Target, a DUF6318 domain-containing protein from Cellulomonas: MTSGPDQDVTVAPTPPAALDGPATADNAMLVGKYFIQLIPYVIATGETAQWDALSGPDCKFCASARELGLEVATEGQRVTGGAIDVGFGHASEAEEEGVFSASIDYVEHPSQRIAADGTVLKDYPEATTARAHLELRWAEGSWKILGASSDDLGSA

Starting design, a 63-residue minibinder: SLRDELLQILKDAGVDTSKYASGKSRLQRMFFPEAISKKDWDKLSDEQKEEVEELAKEIKKEP

The target site combined a hydrophobic helical surface (I39, I43, F61, A65, L68) with strands bearing Y106, E108, K122, Y124, S150 and D152. The binder engaged it mainly through its second helix and the flanking loops. All structures and binding effects described here are computed estimates rather than measurements.

The first variant combined L27→F and F31→Y in the binder's second helix. L27 had touched target I39, Y106 and E108, and F31 had rested against target I43, F61, S64, A65 and L68. Our model estimated that the pair diminished binding relative to the parent, meaning the best design so far. No reliable pose emerged; the hydrophobic surface may have accommodated the extra bulk or hydroxyl poorly.

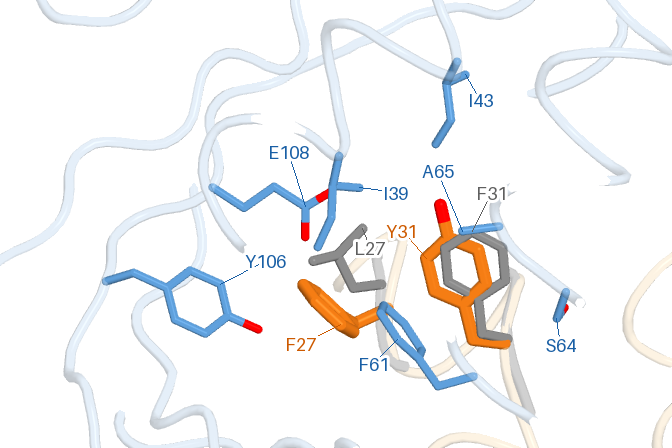
L27→F and F31→Y near target I39, I43, F61 and Y106, with old side chains gray, new ones orange and target residues blue. Throughout, dashed lines are the polar contacts of just the one model drawn; the text counts only contacts that most of the models share.

R26→N was paired with L27→I, which moved the branch point of the side chain facing target I39. R26 had formed a salt bridge with target E108 and touched G82 and Y124. Carrying both, the binder was predicted to bind far worse than the parent. Its placement was uncertain, and neither replacement could be singled out.

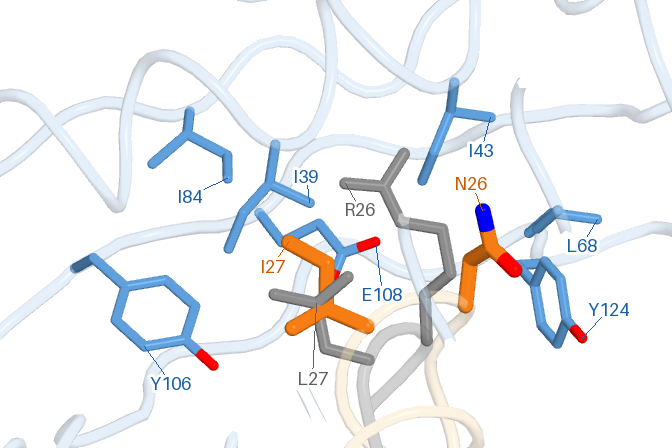
R26→N and L27→I near target I39, Y106, E108 and Y124.

Q28→L and K61→E replaced a glutamine hydrogen-bonded to the backbone of target S150 and a lysine that grazed target K122. Predicted binding was about steady, and the parent was kept. L28 lay against target S150 and D152, so packing may have offset the lost bond.

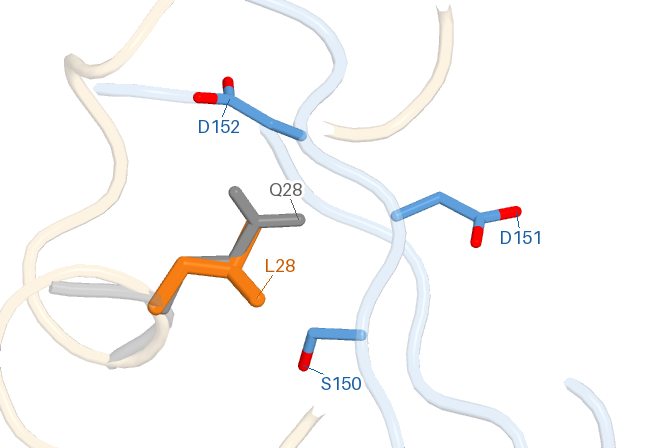
Q28→L beside target S150, D151 and D152.

R26→F removed the salt bridge to target E108, while A35→V enlarged a loop residue whose backbone paired with target S150. In this variant, the modelled interaction was greatly strengthened, and it became the parent. F26 packed against target G82, I84, E108 and Y124, and V35 kept its backbone bond while reaching target F61. Added nonpolar contact at either position could explain the gain.

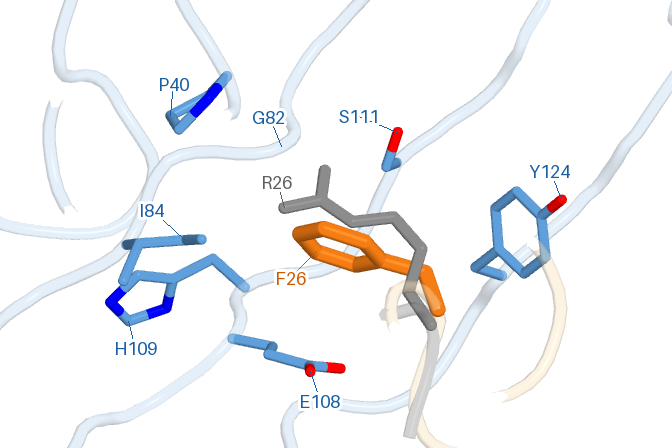
R26→F among target G82, I84, E108 and Y124.

S25→I and I36→Q altered the loops flanking the second helix. S25 had hydrogen-bonded to target E108 and touched D152, whereas I36 only brushed target S149. Our model estimated that these replacements sharply diminished binding. No dependable pose was found, but isoleucine plausibly suited the two acidic neighbours less well than a small hydrogen-bond donor.

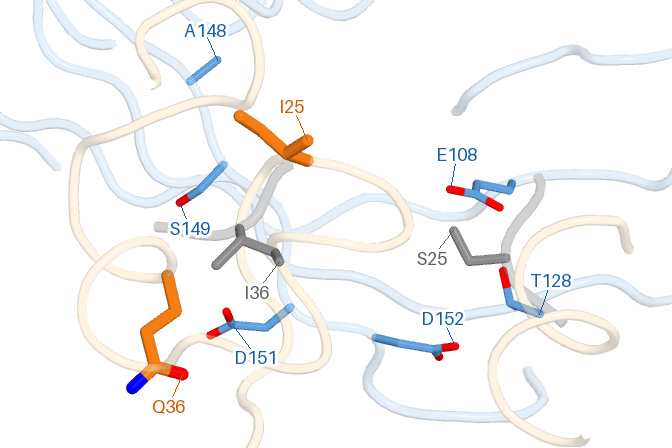
S25→I and I36→Q, laid onto the parent's pose, near target E108, S149 and D152.

L27→H and M30→W changed the leucine against target I39 and Y106 and a methionine against target I43, L68 and Y124. With both, the binder was expected to bind far worse than the parent. H27 hydrogen-bonded to target E108, and W30 reached target R113 and K122 but left I43. Binder S25 lost its contacts with target E108 and D152, suggesting that the rings disturbed the existing fit.

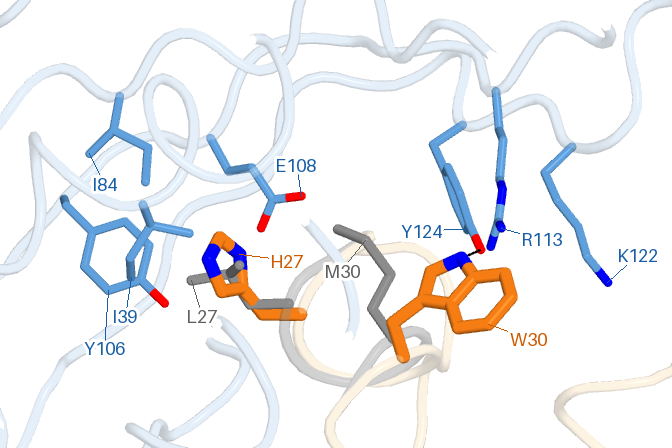
L27→H and M30→W near target I39, E108, R113 and Y124.

F26→K replaced the ring lying on target G82, I84, E108 and Y124, and E34→Q neutralized a loop residue beside target K60 and S64. For this pair, computed binding was much lower. Q34 kept the same neighbours, but K26 no longer touched target G82 or I84. Lost nonpolar packing or weaker attraction to target K60 may have contributed.

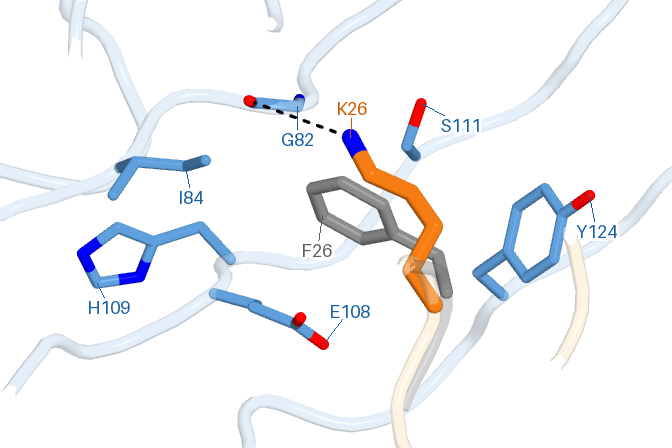
F26→K among target G82, I84, E108 and Y124.

Q28→Y and V35→N changed both residues bonded to the backbone of target S150; V35 had also touched target F61. In this variant, the predicted interaction was greatly weakened, and the pose was unresolved. Tyrosine may have crowded the target strand, or asparagine may have been too polar for F61.

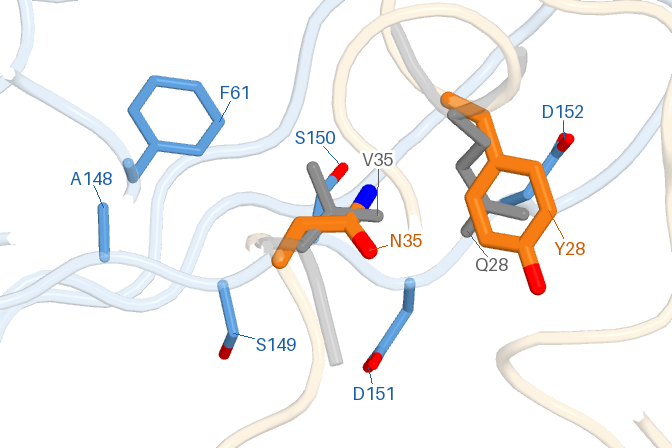
Q28→Y and V35→N near target F61, S150 and D152.

L27→V shortened the side chain on target I39, Y106 and E108, while E50→K reversed a fourth-helix charge with no persistent target contact. Our model estimated that the pair boosted binding, and both were carried forward. V27 touched target F61 and E108, and binder K24 gained hydrogen bonds to target D152 and S155. The smaller residue perhaps let the preceding loop settle, although a charge effect could not be excluded.

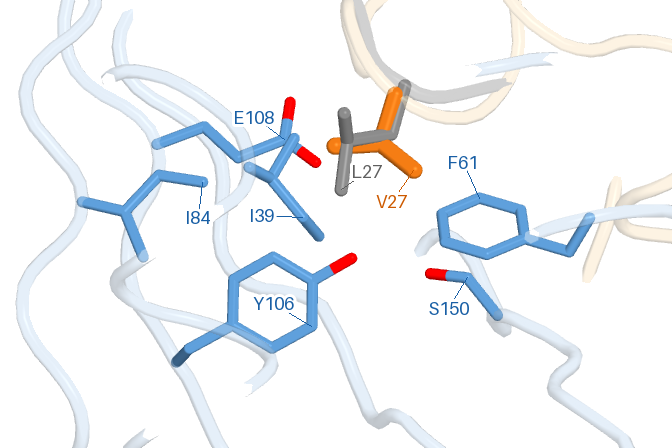
L27→V among target I39, F61, Y106 and E108.

Y20→F removed a hydroxyl from a loop residue that grazed target S150, and F31→V removed the ring seated among target I43, F61 and L68. Carrying these, the binder was predicted to bind far worse than the parent. It could not be placed reliably; valine was probably too short to cover the helical surface.

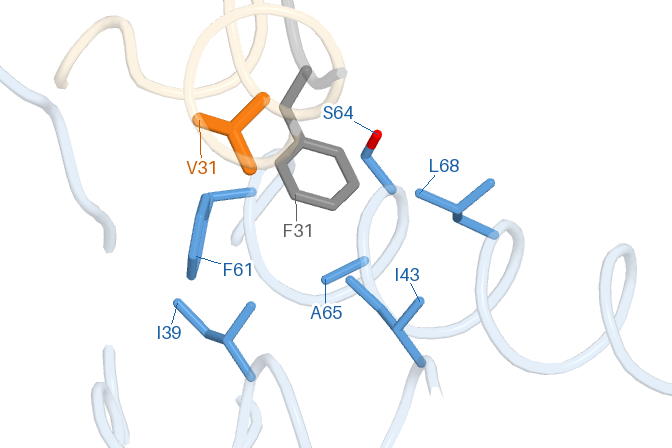
F31→V facing target I43, F61, A65 and L68.

S25→P and E62→R replaced the serine bonded to target E108 and D152 and a glutamate whose backbone bonded to target K122. For this variant, modelled binding was much lower, with no trustworthy pose. Proline lacks both the hydroxyl and the backbone NH of serine, a likely cost, and arginine may have been repelled by target K122.

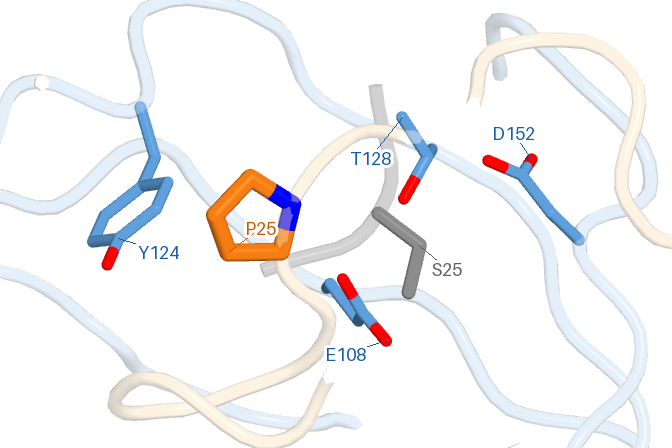
S25→P, laid onto the parent's pose, near target E108, T128 and D152.

R3→W changed a first-helix residue without lasting target contact, and F26→A removed the ring touching target G82, I84, E108, S111 and Y124. The predicted interaction was strengthened, and this variant became the parent. A26 kept the backbone bond to target E108 and contact with Y124, while W3 remained unengaged. Binder I59 gained a backbone bond to target K122, but binder K24 and S25 lost hydrogen bonds, so the contacts did not readily explain the gain.

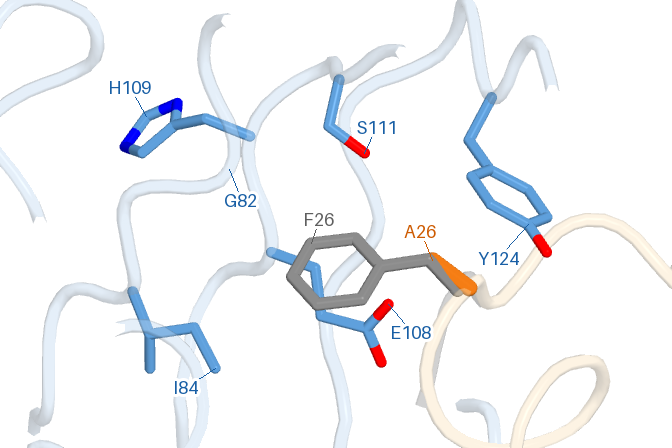
F26→A among target G82, I84, E108 and Y124.

A26→F restored the ring where alanine met target E108 and Y124, alongside K38→G at a third-helix position off the interface. Our model estimated that the pair strongly diminished binding. The pose shifted: F26 now lay on target I43, L68 and Y124 without its backbone bond to E108, and binder S22 and S25 lost contacts with target D152. Either the ring or a helix loosened by glycine could have been responsible.

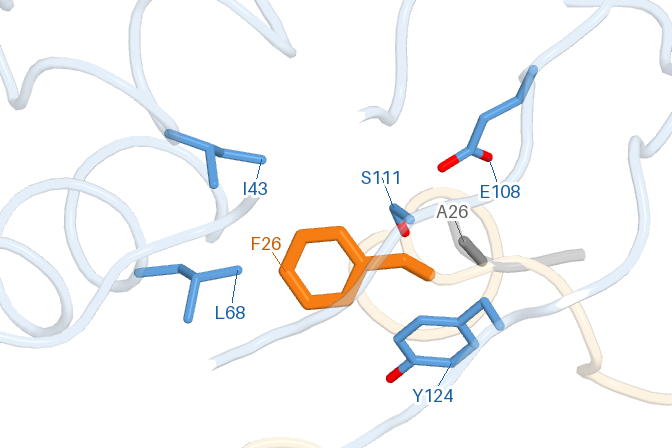
A26→F near target I43, L68, E108 and Y124.

K24→D and I59→D placed aspartates in a loop and in the fourth helix. K24 had formed a salt bridge with target E126, and the backbone of I59 had bonded to target K122. Carrying both, the binder was expected to bind worse than the parent. D59 kept its bond and D24 gained one to target S155, but trading the salt bridge for adjacent like charges may have outweighed this.

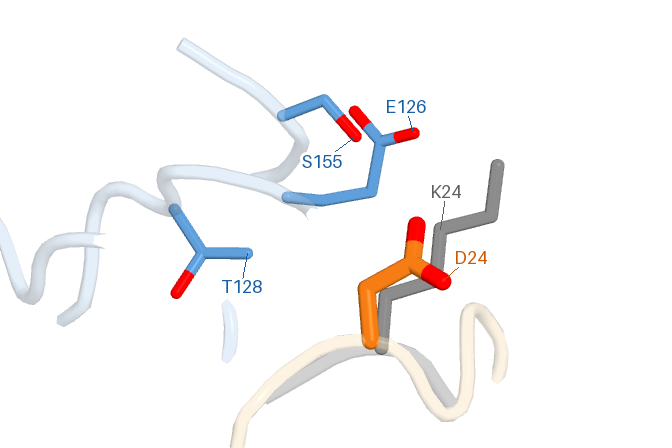
K24→D near target E126, T128 and S155.

A26→F again replaced the alanine beside target E108 and Y124, this time with F32→I at a loop position lacking stable target contact. For this pair, predicted binding was much lower. F26 once more lay on target I43, L68 and Y124 without its bond to E108, and binder S25 lost its packing against target D152. The recurrence suggested that the ring fitted this parent poorly, though neither A26→F variant isolated it.

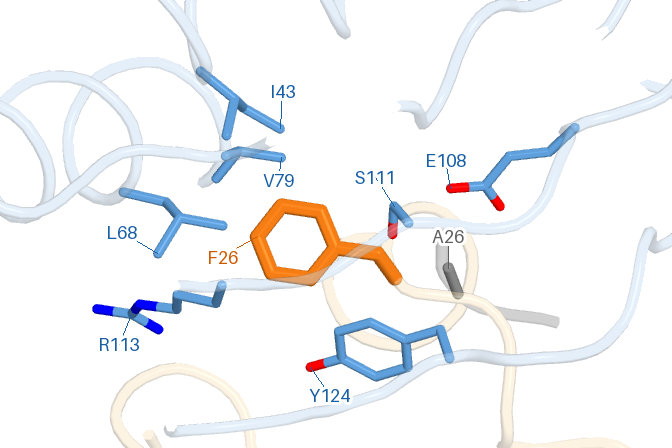
A26→F near target I43, L68, V79, E108 and Y124.

K19→Y and S37→L changed two loop residues. K19 had touched target D151 and paired with the backbone of D152, while S37 skimmed target S149. In this variant, the computed interaction was greatly weakened. Y19 kept the lysine's contacts and L37 reached target H133, leaving the loss unexplained unless the positive charge near the target's aspartates mattered.

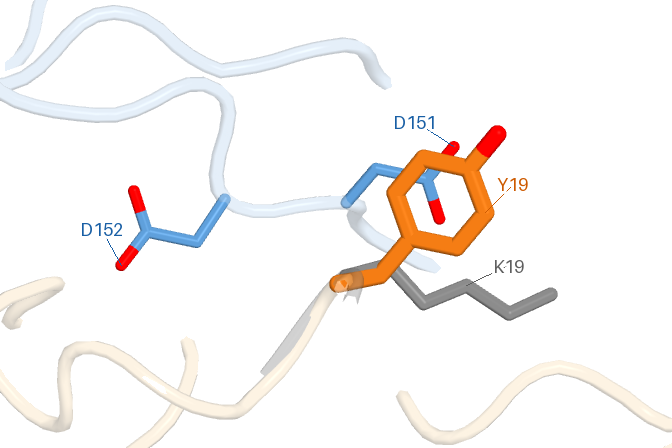
K19→Y beside target D151 and D152.

The best design carried R3→W, R26→A, L27→V, A35→V and E50→K, and was predicted to bind far better than the start: SLWDELLQILKDAGVDTSKYASGKSAVQRMFFPEVISKKDWDKLSDEQKKEVEELAKEIKKEP

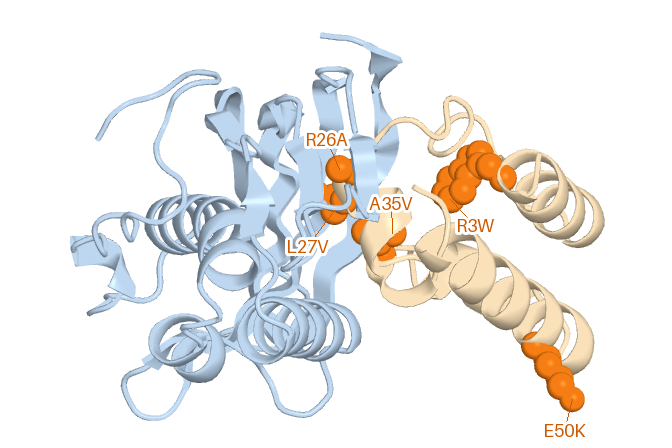
The final complex, with the target pale blue, the binder pale orange and side chains differing from the start as orange spheres.

Overall, the predictions favored a binder with M30 and aromatic F31 on the target's hydrophobic helices, and nonpolar V35 beside target F61. Near target E108 they favored a small hydrogen-bonding S25 followed by compact, nonpolar A26 and V27. They also favored keeping binder K19 and K24 near the target's acidic residues, along with backbone bonds to target E108, K122, S150 and D152. Disfavored variants included those with rings at binder position 27, polar residues at 26 or 35, substitutes for S25 or F31, or phenylalanine returned to 26 in the final background. Because replacements came in pairs, each of these preferences remained an inference.